Designing a nanobody against single-stranded DNA-binding protein

The target is single-stranded DNA-binding protein, or possibly one domain of it: MWGQTLQIGHIGEPEARTNGSGKTYVRFGINMAKKSGDEPMWLNCILGGRFAEVMKDRLKRGQLVFVEGELSFRKADNGTVYTNLMVDTCRILRDPRSAGAADDGDDKVEFPF

The starting nanobody is: EVQLLESGGGEVQPGGSLRLSCAASGFTFSSYSMSWYRQAPGKQREWVSTIDTRGGTLYAESVKGRFTISRDNAKNTLYLQMSSLRAEDTAVYYCARDLFPIPLLFDEFVDVWGQGTLVTVKP

Predicted structure:
């Protein structure tokens, strides 16, 4: 429950959705892997409020992004652990350098992005 | 039109059982995490249980061991089996479609609500 997490990493495809009250949320995974070529280690990030309204059009797959927020953990009865970062601060540090991120249109990966 | 329609509410004695159903239509049911919430008169609506797209289940501590959430994707139906009912379980129960396919467990992460079904546990 208590704690702030800072993370920098490349993000997966952002997904914007609107709840029943008309509020916008944006979800994206941020890759925590230490080295290029390592197996991806995704952290699920959730943005809300006016911040999500601005960022829904700015966040793109492959950007280098800084996030800060509170971690949330939920454990399902089947043993699955859902880890989510409830984002307080999000900054785009760099756009993708190659078309590769834009060319990867397969987003069938269910979790974390 | 996305719709969620709850049924199965009613009056029950303490220690009794009820099974709630939620008929879903207008969307690909199997692609959504689904939840039950409840609201007692004069109180805030609270999360009860969630079932994710892979069948993983989560429960509020107050109902764990007594309630079982399940889904039948072929029938587009969400269920809540309630056992060992207590007076504190008296509430309107709502079926909810979660905003994302991951369980976030707060009502701000619900995009569609049902109309609710009343469960009354007699004193």
């Amino acid at each position: 429950m208590w704690g702030q997490t800072l993370q920098i990493g490349h993000i997966g495809e952002p997904e914007a959705r609107t709840n029943g009250s008309g509020k916008t949320y944006v979800r994206f995974g941020i890759n925590m892997a230490k080295k290029s070529g390592d197996e991806p280690m995704w952290l699920n990030c959730i943005l809300g409020g006016r911040f999500a309204e601005v960022m829904k059009d700015r966040l793109k797959r492959g950007q280098l992004v800084f996030v800060e927020g509170e971690l949330s953990f939920r454990k399902a009865d089947n043993g699955t652990v859902y880890t989510n970062l409830m984002v307080d601060t999000c900054r785009i540090l760099r756009d993708p350098r190659s078309a590769g991120a834009a060319d990867d249109g397969d987003d069938k990966v269910e979790f974390p992005f | 039109e996305v719709q969620l329609l709850e049924s199965g509410g009613g009056e029950v004695q303490p220690g009794g059982s009820l099974r709630l159903s939620c008929a879903a239509s207008g969307f690909t049911f199997s692609s959504y995490s689904m939840s039950w919430y409840r609201q007692a008169p004069g109180k805030q609506r609270e999360w009860v249980s969630t079932i994710d797209t892979r069948g993983g289940t989560l429960y509020a501590e107050s109902v764990k061991g007594r309630f079982t959430i399940s889904r039948d994707n072929a029938k587009n139906t969400l269920y809540l089996q309630m056992s060992s009912l207590r007076a504190e379980d008296t509430a309107v129960y709502y079926c909810a479609r979660d905003l994302f396919p991951i369980p976030l467990l707060f009502d701000e992460f619900v995009d569609v609500w049902g109309q609710g079904t009343l469960v009354t546990v007699k004193p």

The site lies mostly on the target's strands and includes some loop residues. In the starting model, the binder's CDR2 meets target R74 to D77 and Y82. CDR3 covers target E15, R17 to G20, Y25, R27, I46, N84 and M86, and also reaches R74 and Y82. Numbering runs sequentially along each chain and follows no antibody scheme. Residues belong to the binder unless marked as the target's.

Every structure and effect on binding described here is computed, not measured. Each variant is made from the incumbent, the best design so far, and compared with it.

Q: What happens with P to V at position 103 together with E to T at position 108?

A: The variant ranks far worse than the starting design. In the incumbent's CDR3, P103 rests against target Y82, while E108 hydrogen-bonds to target Y25 and has a backbone hydrogen bond with target N19. The variant cannot be placed reliably. Losing proline's rigidity or glutamate's reach could matter, but the pair does not separate them.

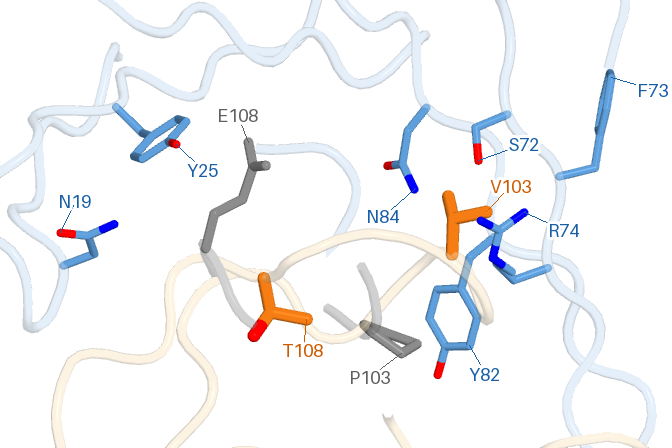
P to V at 103 and E to T at 108, overlaid on the incumbent's pose near target N19, Y25 and Y82, with old side chains gray, new ones orange and target residues blue. These views use one predicted model apiece and draw its polar contacts as dashes; the text counts only contacts that most of the models share.

Q: How does L to Y at position 99 fare alongside L to E at position 105?

A: It scores far below the incumbent. L99 in CDR3 lies against target R17, T18, N19 and Y25, and L105 against target R74. Glutamate might seem a natural partner for that arginine, but no dependable pose emerges to show such a pairing. Either mutation could be responsible.

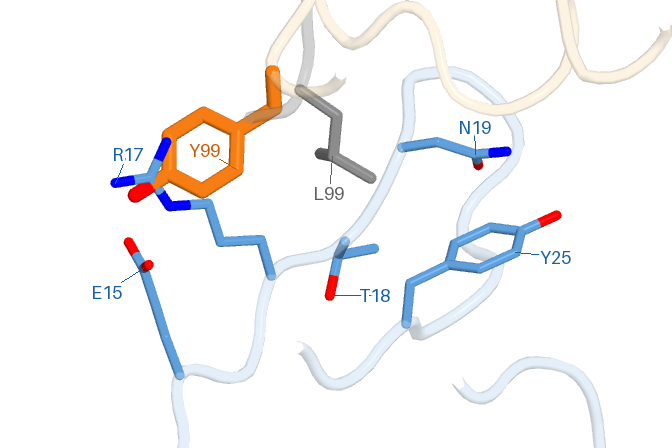
L to Y at 99, overlaid on the incumbent's pose beside target R17, T18, N19 and Y25.

Q: What does L to F at position 104 do?

A: The mutation is predicted to be damaging. This CDR3 leucine contacts target I46 and N84. Phenylalanine is also hydrophobic, but its larger, flat ring may fit less well, although the variant's placement is too uncertain to confirm that.

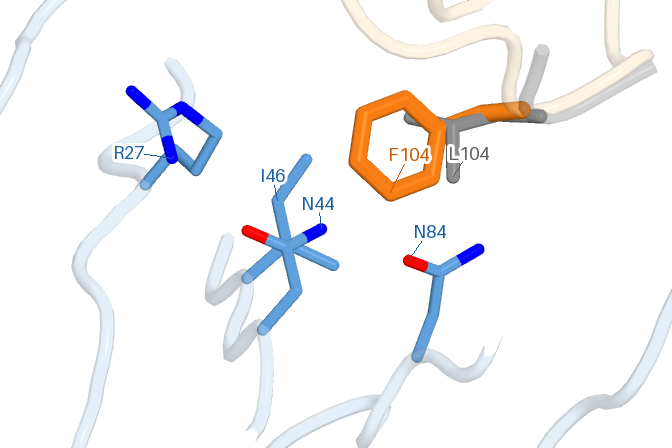
L to F at 104, with target R27, N44, I46 and N84.

Q: What about L to E at position 99?

A: Binding is predicted to be much weaker. Besides its packing, L99 has a backbone hydrogen bond with target R17. The variant has no trustworthy pose, but the result suggests that an opposite charge near R17 cannot replace leucine's nonpolar surface.

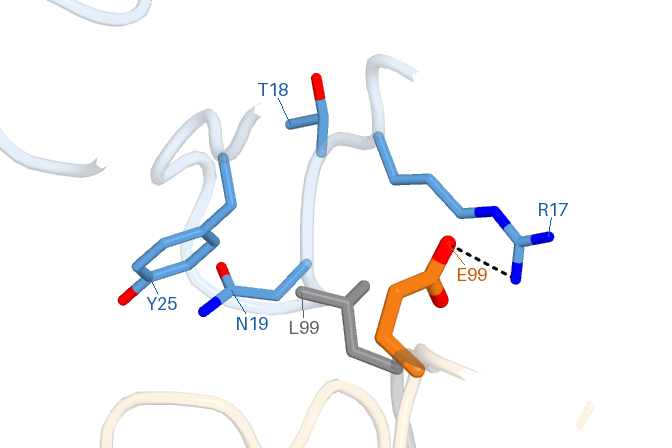
L to E at 99, with target R17, T18, N19 and Y25.

Q: How does P to Q at position 103 compare?

A: It ranks far worse, and its contacts cannot be assigned with confidence. Proline both restrains CDR3 and offers a compact ring to target Y82. A flexible, polar glutamine probably does neither job well.

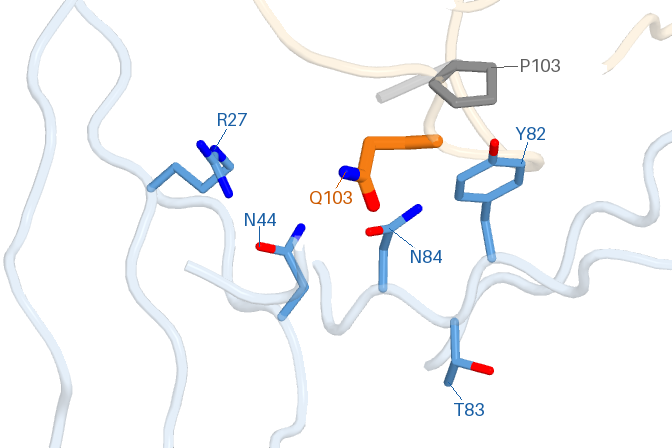
P to Q at 103, overlaid on the incumbent's pose near target N44, Y82 and N84.

Q: What follows from V to T at position 110?

A: The mutation is predicted to be tolerated, ranking about level, so the incumbent stays. Both residues link this part of CDR3 to target G20 through a hydrogen bond between backbones, which may explain why a similarly shaped side chain changes little. P101 also gains contact with target R27, without evident benefit.

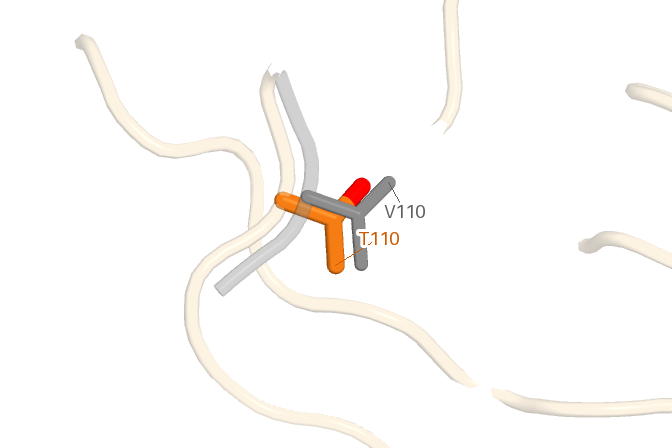
V to T at 110, with no target residue near enough to draw.

Q: What does L to Y at position 99 do on its own?

A: It scores far below the incumbent, with no reliable pose. Tyrosine alone is thus enough for a large loss, leaving the effect of the earlier mutation at 105 unknown. Taken with the glutamate result, this suggests that the surface around target R17 and Y25 prefers a moderately sized aliphatic side chain here.

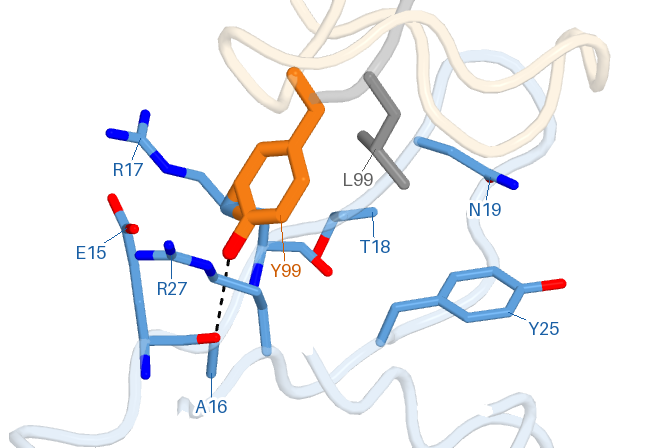
L to Y at 99, with target residues including R17, T18, N19 and Y25.

Q: What is the effect of D to I at position 52?

A: The variant is predicted to bind far more weakly. D52 in CDR2 touches target Y82 and hydrogen-bonds to it. Isoleucine's side chain cannot form that bond, a plausible cause of the loss, though the new arrangement is unresolved.

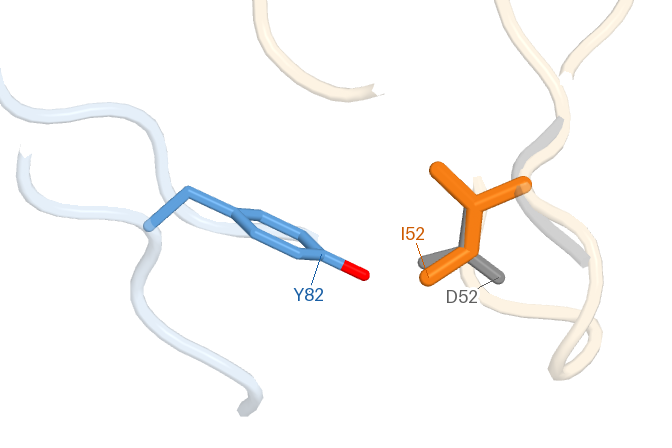
D to I at 52, overlaid on the incumbent's pose beside target Y82.

Q: How does P to D at position 101 fare?

A: It ranks better and becomes the incumbent, so D101 is carried forward. The CDR3 proline only grazes target R17 and R27, whereas aspartate forms a salt bridge with R27. The gain probably comes from turning a marginal contact into a complementary charge pair.

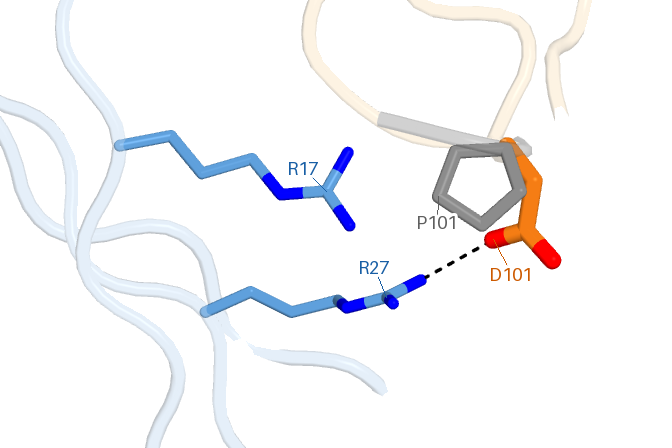
P to D at 101, with target R17 and R27.

Q: What happens with L to I at position 104?

A: This variant scores below the incumbent. Isoleucine keeps the contact with target I46 but loses the one with target N84. Since phenylalanine also ranks worse here, leucine's shape seems to matter beyond its hydrophobicity.

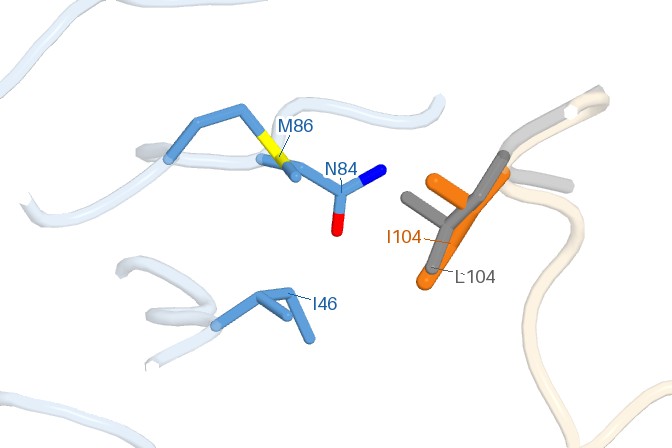
L to I at 104, with target I46, N84 and M86.

Q: What about F to R at position 106?

A: The mutation is predicted to be advantageous, and R106 joins the incumbent. In CDR3, phenylalanine only brushes target R74, and arginine makes similarly faint contact with target M86. These contacts do not explain the gain. A charged residue may simply suit a position with so little packing against the target.

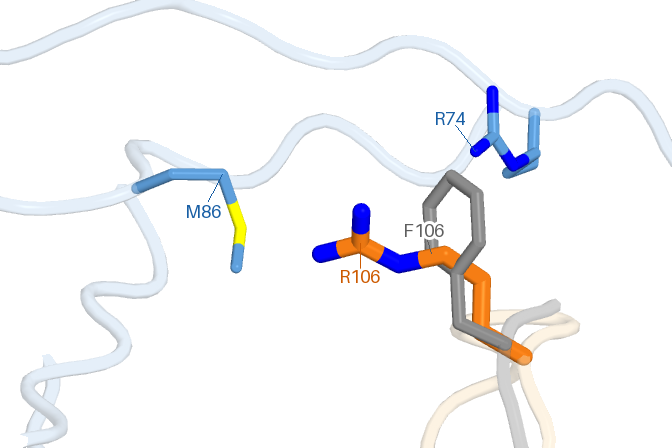
F to R at 106, with target R74 and M86.

Q: What does G to N at position 56 do?

A: It ranks about the same and is not kept. The CDR2 glycine scarcely reaches target A76 and N78, while asparagine hydrogen-bonds to target N78 and Y82. I102 also regains a contact with target R27 seen in the starting design. Added contacts evidently need not improve a ranking.

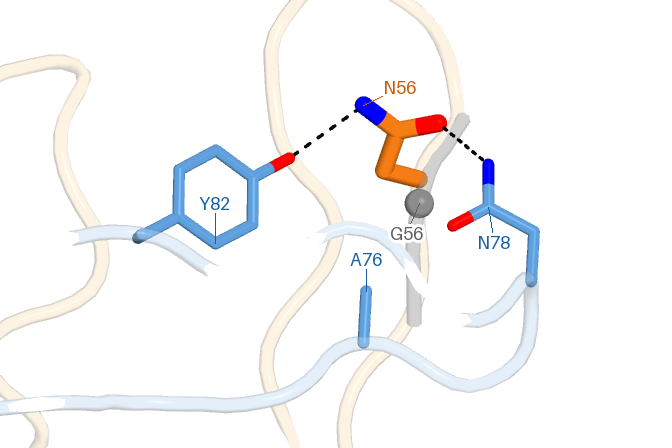
G to N at 56, with target A76, N78 and Y82.

Q: How do S to T at position 33 and G to S at position 56 fare together?

A: The variant is predicted to bind more tightly, and both mutations are carried forward. S56 hydrogen-bonds to target N78, and I102 again settles against target R27. Position 33 in CDR1 has no persistent target contact before or after. Serine may fit better than asparagine, or threonine may help indirectly, but neither mutation is tested alone.

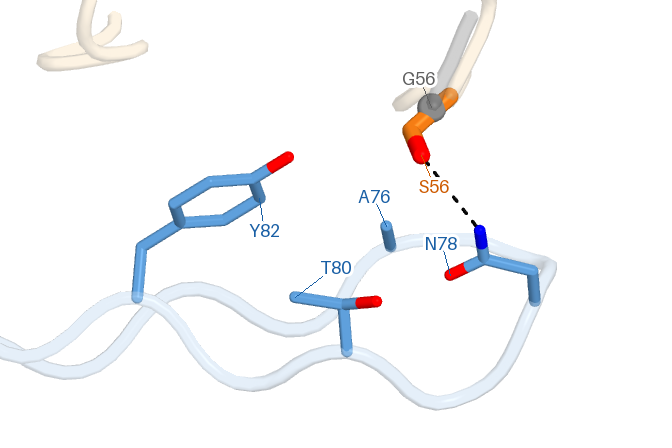
G to S at 56, with target A76, N78, T80 and Y82.

Q: What follows from P to L at position 103?

A: It is predicted to be severely damaging. Leucine still lies against target Y82, but the surrounding contacts shift. I102 gains packing with target I46 and a backbone hydrogen bond with target N84, while L58 loses its packing with target K75, and E108 its packing with target Y25. Every variant replacing P103 ranks far worse, which suggests that proline holds the loop in a useful shape.

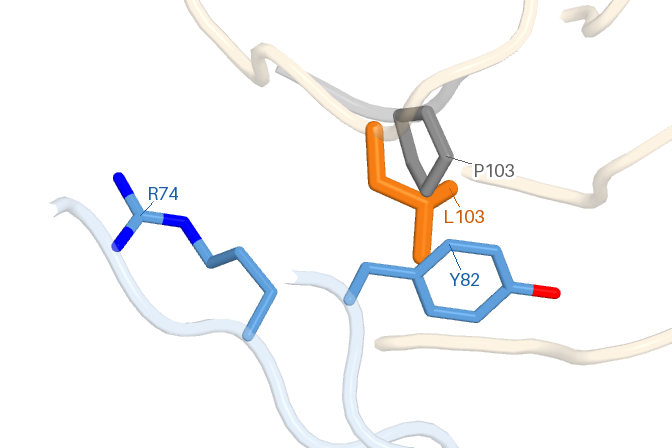
P to L at 103, with target R74 and Y82.

Q: What is the effect of F to N at position 109?

A: The variant scores far below the incumbent. F109 in CDR3 spans target Y25, I46 and M86, a largely hydrophobic patch. No convincing pose is found with asparagine, which is probably too small and polar to cover that surface.

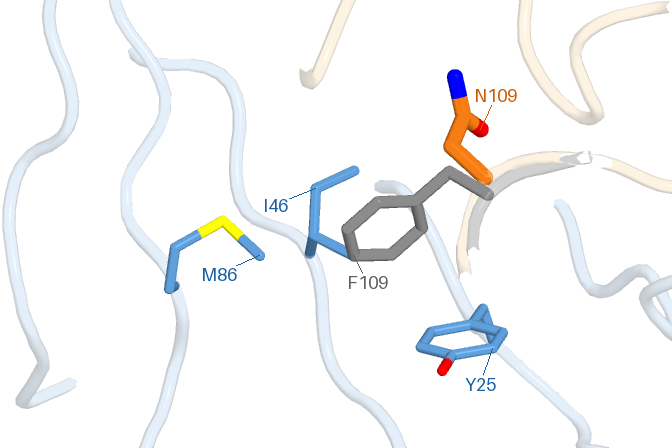
F to N at 109, with target Y25, I46 and M86.

Q: How does L to F at position 104 compare when joined by D to A at position 107?

A: The pair ranks far worse. F104 retains target I46 and N84 and adds M86, while position 107, also in CDR3, has no stable target contact in either form. L58 gains contact with target Y82, and P103 a backbone hydrogen bond with target N84. However, L58 loses target K75, L99 loses target T18 and I102 loses target R27.

The larger ring may disturb the wider fit, consistent with its earlier loss. The steeper fall cannot be assigned to A107, because the incumbent has also changed since then.

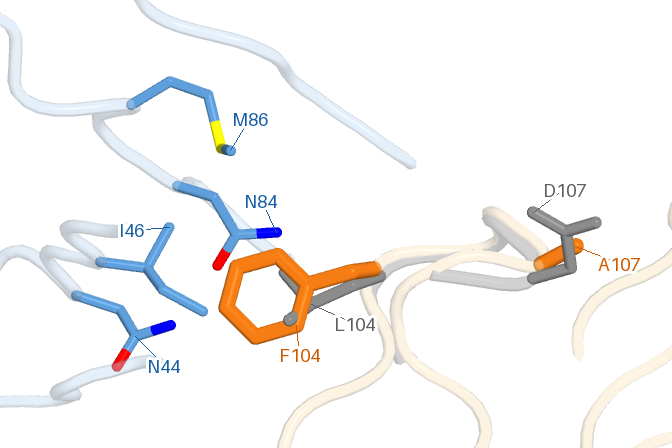
L to F at 104 and D to A at 107, with target N44, I46, N84 and M86.

Q: What happens with D to E at position 111?

A: The variant scores about level with the incumbent, which stays. The longer CDR3 side chain trades packing against target N19 for a salt bridge with target R17. The gain and the loss may roughly cancel.

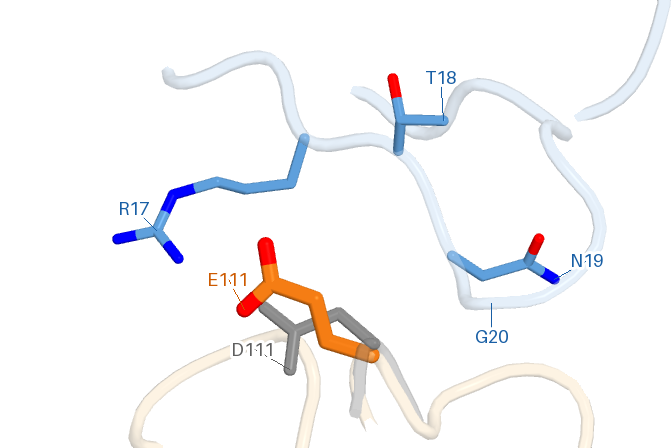
D to E at 111, with target R17, T18, N19 and G20.

Q: What about I to Y at position 102 with E to T at position 108?

A: Much weaker binding is predicted. The incumbent's I102 leans on target R27, and E108 hydrogen-bonds with target N19 and Y25. The variant cannot be positioned with confidence. Both variants containing T108 rank far worse, but each carries another CDR3 mutation, so threonine's share is uncertain.

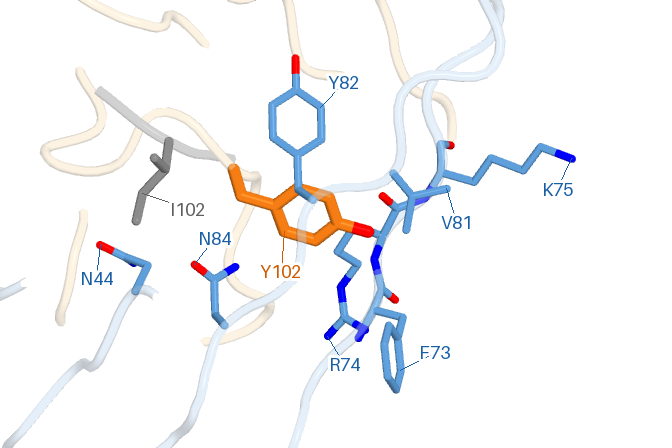
I to Y at 102, overlaid on the incumbent's pose near target R74, Y82 and N84.

The best design overall carries S to T at position 33, G to S at position 56, P to D at position 101 and F to R at position 106. It ranks far better than the start, and its interface is predicted with moderate confidence.

Its sequence is: EVQLLESGGGEVQPGGSLRLSCAASGFTFSSYTMSWYRQAPGKQREWVSTIDTRGSTLYAESVKGRFTISRDNAKNTLYLQMSSLRAEDTAVYYCARDLFDIPLLRDEFVDVWGQGTLVTVKP

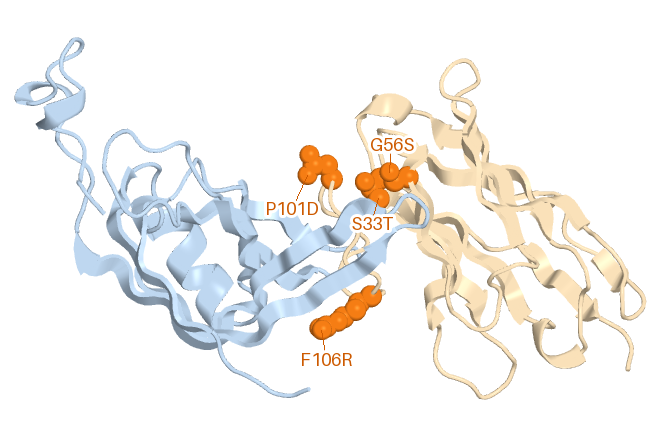
The final complex, with the target pale blue, the binder pale orange and side chains that differ from the start as orange spheres.

Against this target, the predictions favor a closely fitted, largely nonpolar CDR3. They prefer leucine at 99 against target R17 to N19 and Y25, proline at 103 against target Y82, leucine at 104 against target I46 and N84, and phenylalanine at 109 over target Y25, I46 and M86. F100 also packs broadly, and T57 and L58 in CDR2 engage target R74 to D77, but none of these three is varied.

Around that core, the predictions favor aspartate at 101 to pair with target R27 and aspartate at 52 to hydrogen-bond with target Y82. Arginine is preferred to phenylalanine at 106, and T33 with S56 is favored as a pair. Keeping I102, L105 and E108 is prudent, though their roles are not isolated, while 110 and 111 tolerate the conservative mutations tried. The changes to avoid are replacing P103, putting an aromatic or acidic residue at 99, altering leucine's shape at 104, making 109 small and polar, and making 52 hydrophobic.